# A nanobody against a clostridial holo-[acyl-carrier-protein] synthase

A proline on a helix of holo-[acyl-carrier-protein] synthase from Clostridia sits at the center of this nanobody's site, offering a small nonpolar surface among charged and polar neighbors. All structures and binding outcomes described here come from computation, not from measurement.

Target sequence: MRILNGIDIIRISRIKNIIEKFGDKFINRVFLPNEIKYCESRGNKAIHYAVRIAAKEAVAKALGTGISKDISWKDIEVVNNDTGKPEVILHNEAKNVLKRMGGYDVSLSLSHEGNNAVAQVIILIKS

Starting nanobody: QVQLQESGGGLVQAGGSLRLSCAVSGISVSLAVMYWYRQAPGKQRELVAIIEPDGSTKYADSAKGRFTISRDNTKNTVYLQMDNLKPEDTAVYYCNALRNRKPYWGQGTQVTVSS

Predicted starting complex, target first:
């Protein structure tokens, strides 16, 4: 079995400024409905949007593709399970890439401190 | 208050067609991002189709060429025309409206495709 990983760190203030400038045009282009519901339910919304962008970037890095015309922001969805733990749902080409490489598990961790949001992804590849 | 009501599901033979409807009240479908999702038993929810306020559409790979999302602003209703249905299309289909950063979900309608 093989392990692939991805990590991304972004400034929360950068995301806050983008949301303030572009509003729903940015949010609707990047995030799926349940991601928006979660972020809008939180006190500091910018933190939660920022860690989700970091998560999408980290997943794209772990897949070896980056965000591109083939794998879009909306193909990578961050959800929270019943205990509040973040998990990843892959759609469309992101899901297909995972299947083709033999990936069967995607593990996500999110954190923030100060003006920084970070996401780490581990992908398990069957041997 | 916002309500979404799916209808048009049912049992159909492979190769057949169904048209799902999502009747919306409380918001205008022309001002929302409208989605169709589906979920088969034991599987994660899958995005199927999107229609944007400007009328542009996007489809999952599994739906391209077979499914068409559309809307009727006069009836405030969104449709999913499903052609050439396959057993793997069997799922509960959900309508979703995203307006002002708030998503609204319908209760879902069952589609069953027999071989």
């Amino acid at each position: 079995m093989r392990i692939l990983n991805g990590i991304d760190i972004i400034r929360i203030s950068r995301i806050k400024n983008i949301i303030e400038k572009f509003g729903d045009k940015f949010i609707n282009r990047v995030f799926l409905p349940n991601e928006i519901k979660y972020c809008e339910s939180r006190g500091n919304k910018a933190i939660h949007y920022a860690v989700r962008i970091a998560a999408k970037e980290a997943v794209a890095k772990a897949l070896g593709t980056g965000i591109s015309k083939d794998i879009s922001w909306k193909d990578i969805e961050v959800v929270n399970n019943d205990t509040g733990k973040p998990e990843v749902i892959l759609h469309n080409e992101a899901k297909n890439v995972l299947k083709r490489m033999g990936g069967y598990d995607v593990s996500l961790s999110l954190s923030h401190e100060g003006n920084n949001a970070v996401a780490q992804v581990i992908i398990l590849i069957k041997s | 208050q916002v309500q979404l009501q799916e209808s048009g599901g049912g049992l159909v033979q492979a190769g057949g067609s169904l048209r799902l409807s999502c009747a919306v009240s409380g918001i205008s479908v022309s001002l929302a991002v409208m989605y169709w999702y589906r979920q088969a038993p034991g599987k994660q929810r899958e995005l199927v189709a999107i229609i944007e306020p400007d009328g542009s559409t996007k489809y999952a790979d599994s739906a391209k060429g077979r499914f068409t999302i559309s809307r009727d602003n006069t009836k405030n209703t969104v449709y999913l025309q499903m052609d050439n249905l396959k057993p793997e299309d069997t799922a509960v289909y959900y309508c979703n409206a995203l307006r002002n950063r708030k998503p609204y979900w319908g209760q879902g309608t069952q589609v069953t495709v027999s071989s």

Residues are numbered sequentially along each chain, not by an antibody scheme. In the starting model, the binder's Tyr35, Asn96 and Pro103 gather around that proline, Pro33. CDR3 also reaches the target's Asp24, Ile36 and Glu40, while framework residues meet its Asn34, Ile89 and Asn92. Each mutant is made from, and compared with, the parent sequence, meaning the best design so far.

## R101T

The binder's Arg101, in CDR3, forms salt bridges with the target's Asp24 and Glu40 and lies against Ile27 and Ile36. Replacing it with threonine gives a large predicted loss, and the mutant cannot be placed reliably on the target. Threonine is short and neutral, so it presumably can neither span the site nor pair with the carboxylates.

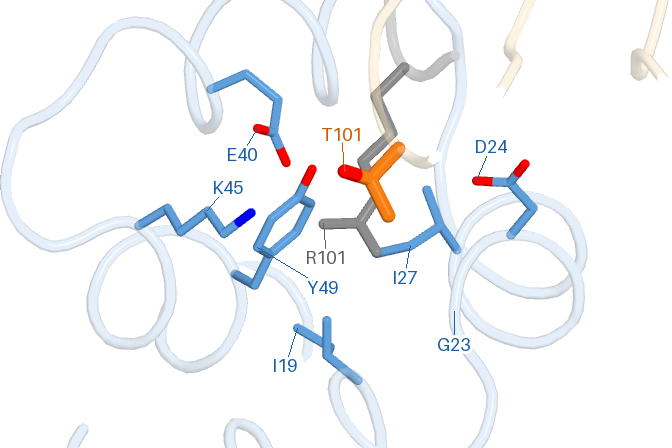
R101T, with the old side chain in gray, the new one in orange, and target residues including Asp24, Ile27 and Glu40 in blue. Throughout, dashed lines are the polar contacts of just the one model drawn; the discussion ignores those that don't recur across predictions.

## E52I

Isoleucine replaces Glu52 of CDR2, which only grazes the target's Lys74. Computed binding goes down sharply, and no dependable complex emerges. The slight contact hardly explains so large an effect, though a negative charge near that lysine may help even at a distance.

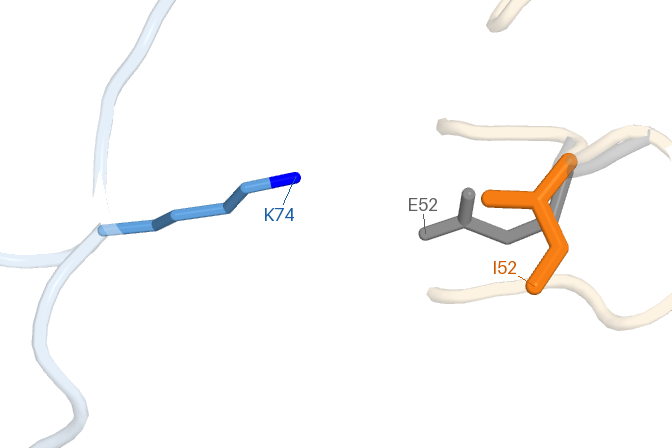
E52I overlaid on the parent's pose, beside the target's Lys74.

## Y35K

Tyr35 of CDR1, which rests on the target's Pro33, becomes lysine. The edit is computed to be strongly unfavorable, leaving the binding geometry uncertain. Aromatic rings stack well against proline, and a flexible, charged chain is probably a poor substitute for that flat face.

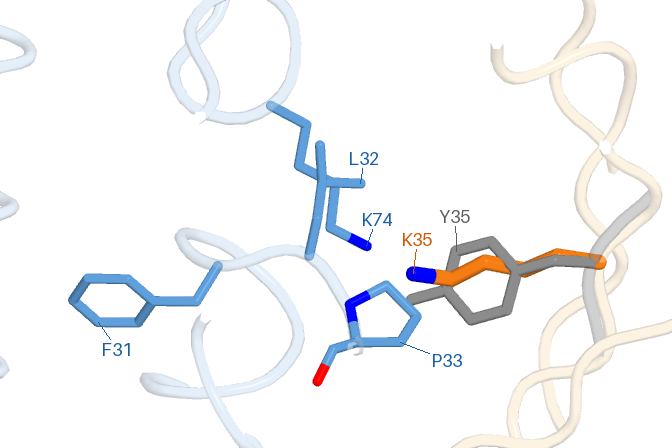
Y35K overlaid on the parent's pose, with the target's Phe31, Leu32, Pro33 and Lys74.

## K58R

Lys58 in CDR2 has no consistent target contact at this stage, and arginine preserves its charge. Computed binding is essentially unchanged, so the parent sequence keeps lysine. Arg58 hydrogen-bonds to the target's Ser72, and the binder's Tyr35 gains a hydrogen bond to the target's Lys74. Such bonds may do little more than replace those made with water.

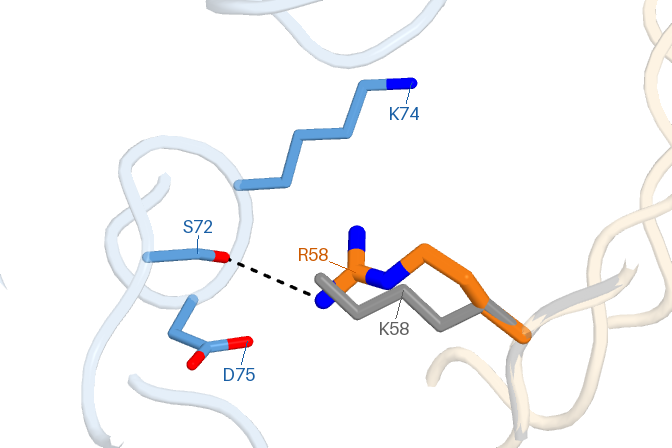
K58R near the target's Ser72, Lys74 and Asp75.

## P103L

Leucine takes the place of Pro103 in CDR3, which nestles against the target's Pro33 and Lys37. This mutant badly underperforms in silico and has no well-defined position on the target. Proline restricts the backbone as well as supplying a compact surface, so the edit may cost both loop shape and fit.

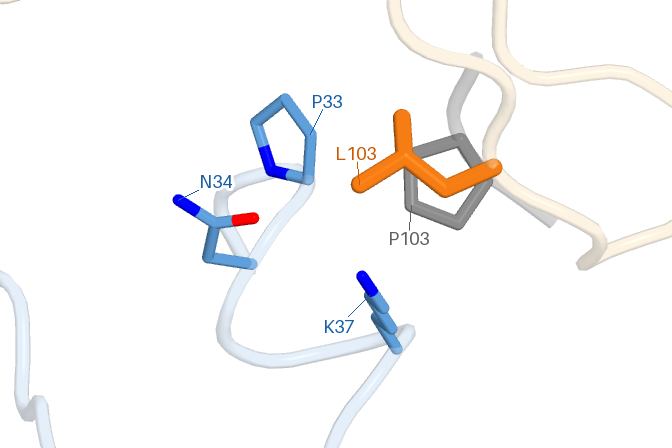
P103L with the target's Pro33, Asn34 and Lys37.

## R101L

Here the binder's Arg101, which links the target's Asp24 and Glu40 across Ile27 and Ile36, becomes leucine. The edit is predicted to diminish binding greatly, and the model settles on no convincing arrangement. Leucine could in principle suit the isoleucines, which suggests that nonpolar contact cannot replace arginine's charge and reach.

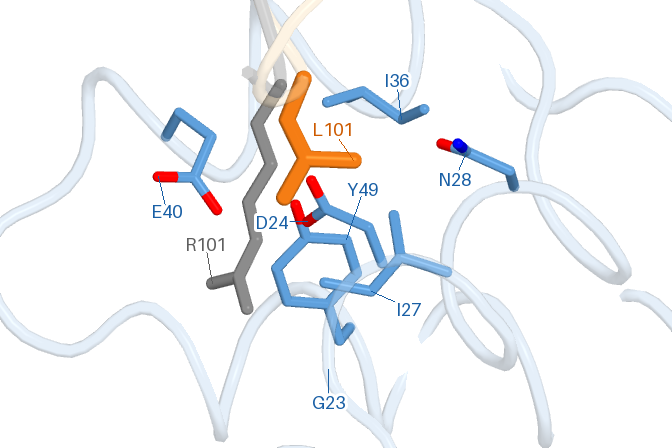
R101L overlaid on the parent's pose, among the target's Asp24, Ile27, Ile36 and Glu40.

## N100Y

Asn100 of CDR3, in glancing contact with the target's Asp24, is changed to tyrosine. The predicted loss is large, with no trustworthy bound structure. The old contact says little about why, but a bulky ring might crowd this edge or disturb the loop that presents Arg101.

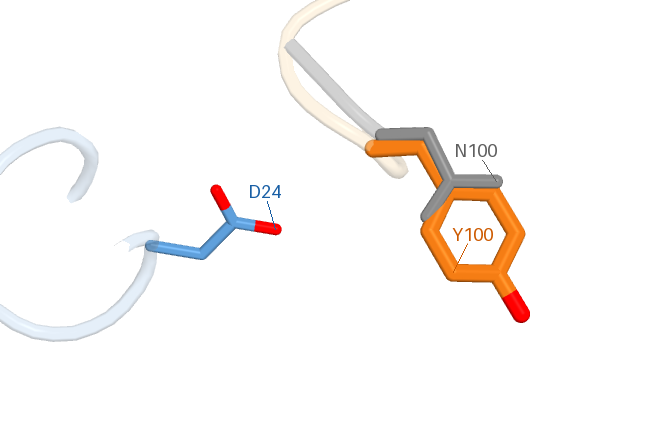
N100Y beside the target's Asp24.

## N96H

Histidine replaces Asn96, a CDR3 residue lying against the target's Pro33. Computed binding falls steeply, and the nanobody's placement becomes unreliable. Space around the proline is probably too tight for an imidazole ring where a small amide fits.

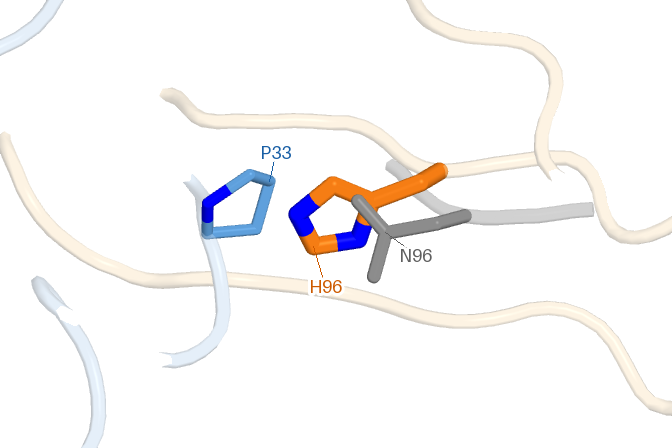
N96H next to the target's Pro33.

## R101Y

This mutant puts tyrosine in place of the binder's Arg101, the partner of the target's Asp24, Ile27, Ile36 and Glu40. It is computed to be highly unfavorable and yields no credible complex. Small polar, aliphatic and aromatic replacements all fare alike, pointing to the positive charge on a long chain as the likely requirement.

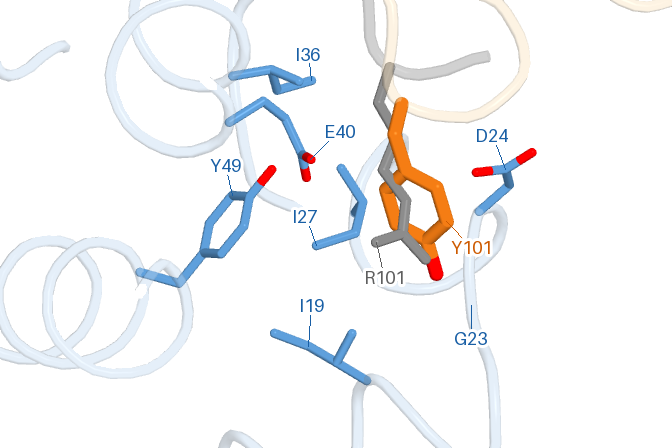
R101Y among target residues including Asp24, Ile27, Ile36 and Glu40.

## N100H

The binder's Asn100, which just brushes the target's Asp24, becomes histidine. Computed binding goes down, though less than with tyrosine. His100 makes the same marginal contact, so the contacts do not explain the loss. A penalty that grows with side-chain size would fit both mutants.

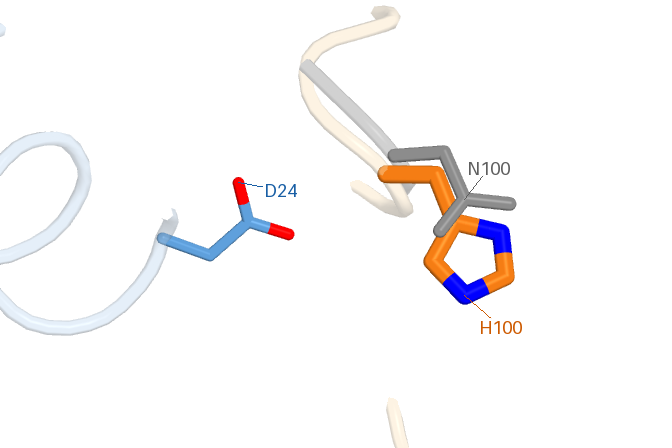
N100H beside the target's Asp24.

## S56R

Ser56 in CDR2, which makes no lasting contact with the target, is exchanged for arginine. The mutant performs about like the parent sequence in silico and is not kept. The binder's Leu47 picks up contact with the target's His91, but Arg56 finds no regular partner and probably faces solvent.

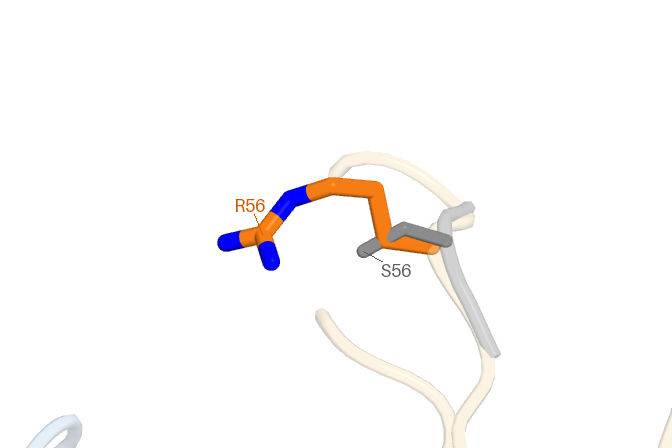
S56R, with no target residue close enough to be drawn.

## L98V

Leu98 in CDR3 leans on the target's Ile36, and valine shortens it by a carbon. The edit is predicted to boost binding, and it is carried into the parent sequence.

Val98 now sits against the target's Pro33. Elsewhere, the target's Lys74 gains a hydrogen bond with the binder's Tyr35 and a salt bridge with its Glu52. The binder's Leu47 meets the target's His91, while its Trp105 loses a hydrogen bond to the target's Asn34. The smaller, beta-branched side chain may let the whole binding face settle differently around the proline.

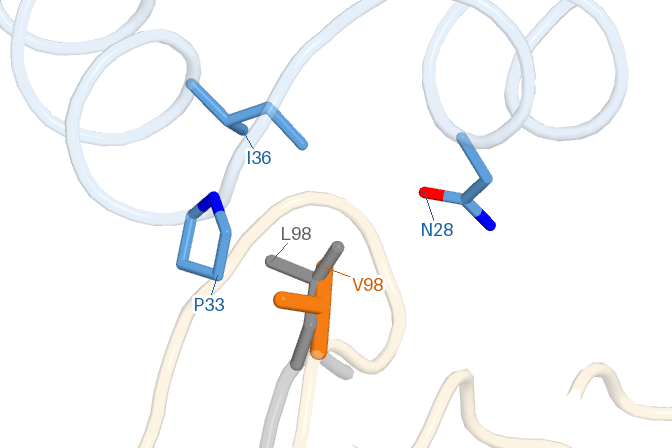
L98V with the target's Asn28, Pro33 and Ile36.

## Y35W

In the new parent sequence, Tyr35 both covers the target's Pro33 and hydrogen-bonds to its Lys74. Substituting tryptophan brings a predicted loss. The indole touches the target's Leu32, Pro33 and Lys74, but the hydrogen bond is gone. A larger ring apparently preserves the packing without making up for tyrosine's hydroxyl.

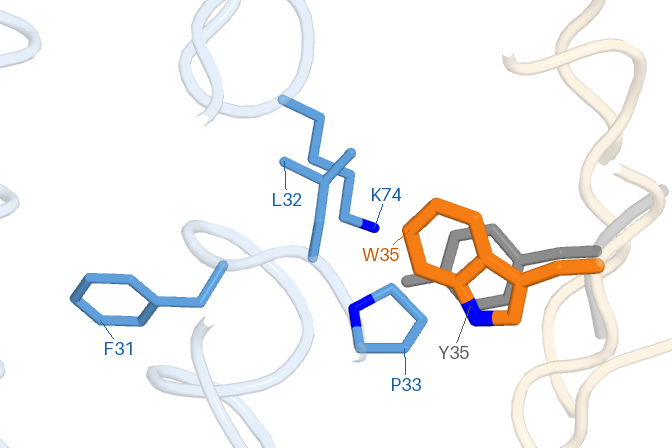
Y35W with the target's Phe31, Leu32, Pro33 and Lys74.

## Y35E

Glutamate replaces the same binder tyrosine, between the target's Pro33 and Lys74. Computed binding drops a long way, and no clear docking geometry remains. Although a carboxylate could pair with the lysine, both charged replacements fare worse than tryptophan, so the aromatic face seems to be the main need.

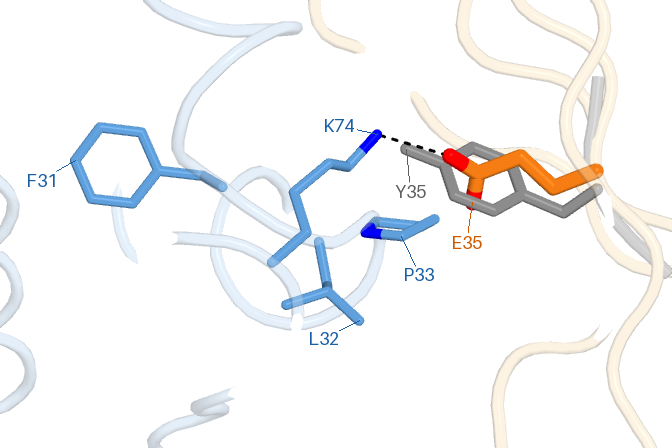
Y35E overlaid on the parent's pose, with the target's Phe31, Leu32, Pro33 and Lys74.

## Y59I

Tyr59 of CDR2, which only skims the target's Asn92, becomes isoleucine. This mutant outperforms the parent sequence in silico, and the edit is retained alongside L98V. Ile59 has no persistent target contact, but the nearby binder residue Asp61 now fits against Asn92. The benefit is probably indirect, perhaps because removing the ring lets this stretch approach the target more closely.

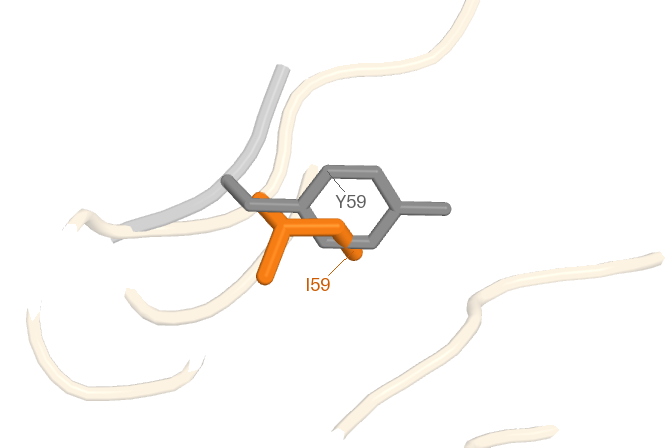
Y59I, with no target residue near enough to be shown.

## S56Y

Tyrosine is substituted for the binder's Ser56, which still lacks a regular partner on the target. The edit is computed to be roughly neutral, and serine stays. Tyr56 does not engage the target either, consistent with a position outside the interface that tolerates quite different side chains.

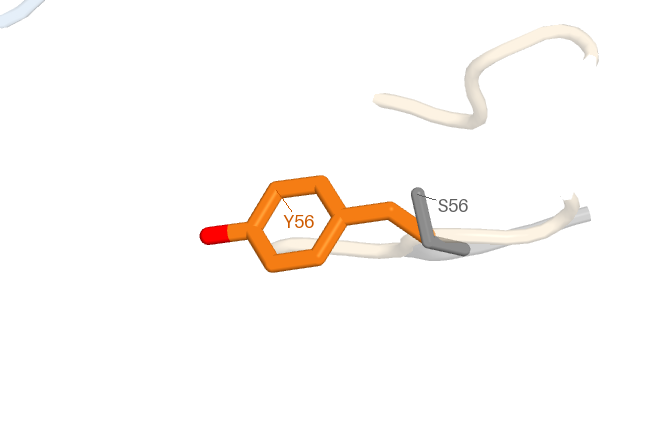
S56Y, with no target residue within drawing range.

## P103R

The binder's Pro103, against the target's Pro33 and Lys37, is changed to arginine. A large predicted loss follows, with no reliable bound arrangement, so proline is kept. Repulsion from Lys37 could contribute, but neutral leucine is also very costly, making the loss of proline's shape and rigidity the likelier common cause.

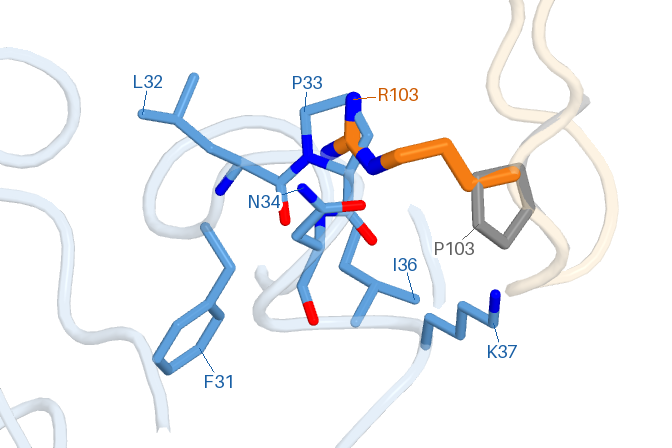
P103R overlaid on the parent's pose, with target residues including Pro33, Asn34 and Lys37.

## The final design: L98V+Y59I

The best design overall is L98V+Y59I, a large predicted gain over the starting nanobody.

Final sequence: QVQLQESGGGLVQAGGSLRLSCAVSGISVSLAVMYWYRQAPGKQRELVAIIEPDGSTKIADSAKGRFTISRDNTKNTVYLQMDNLKPEDTAVYYCNAVRNRKPYWGQGTQVTVSS

Its interface is modelled with moderate confidence, so individual contacts deserve some caution. The binder's Tyr35, Tyr37, Asn96, Val98 and Pro103 surround the target's Pro33, and Arg101 keeps its salt bridges. In this model the binder's Lys58 reaches the target's Ser72 and Asp75, and Trp105 again shows its hydrogen bond to the target's Asn34. The binder's Asp61 hydrogen-bonds with the target's Asn92, Asn96 and Glu93 backbone, although it remains near the like charge of Glu93.

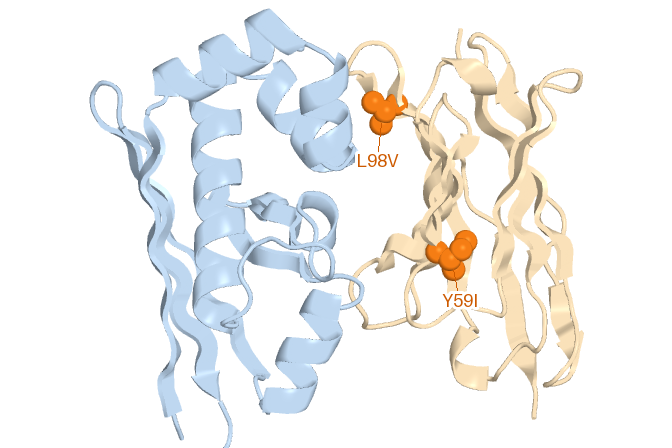
The whole final complex, with the target in pale blue, the binder in pale orange, and the side chains changed by L98V+Y59I as orange spheres.

## What this target wants from a binder

The predictions favor a snug enclosure for the target's Pro33. On the binder, that means an aromatic ring at 35, preferably tyrosine, a small amide at 96, valine over leucine at 98, and proline at 103. Around this core they favor complementary charges: arginine at binder position 101 for the target's Asp24 and Glu40, and glutamate at 52, together with the Tyr35 hydroxyl, for the target's Lys74. Isoleucine is preferred to tyrosine at binder position 59, apparently through its effect on neighbors.

They disfavor a charged side chain at binder position 35, a neutral one at 101, isoleucine at 52, rings at 96 or 100, and giving up the proline at 103. Larger side chains at 56 and 58 leave computed binding about where it is. Both predicted gains come from smaller side chains, which seem to help the residues already present fit the target better.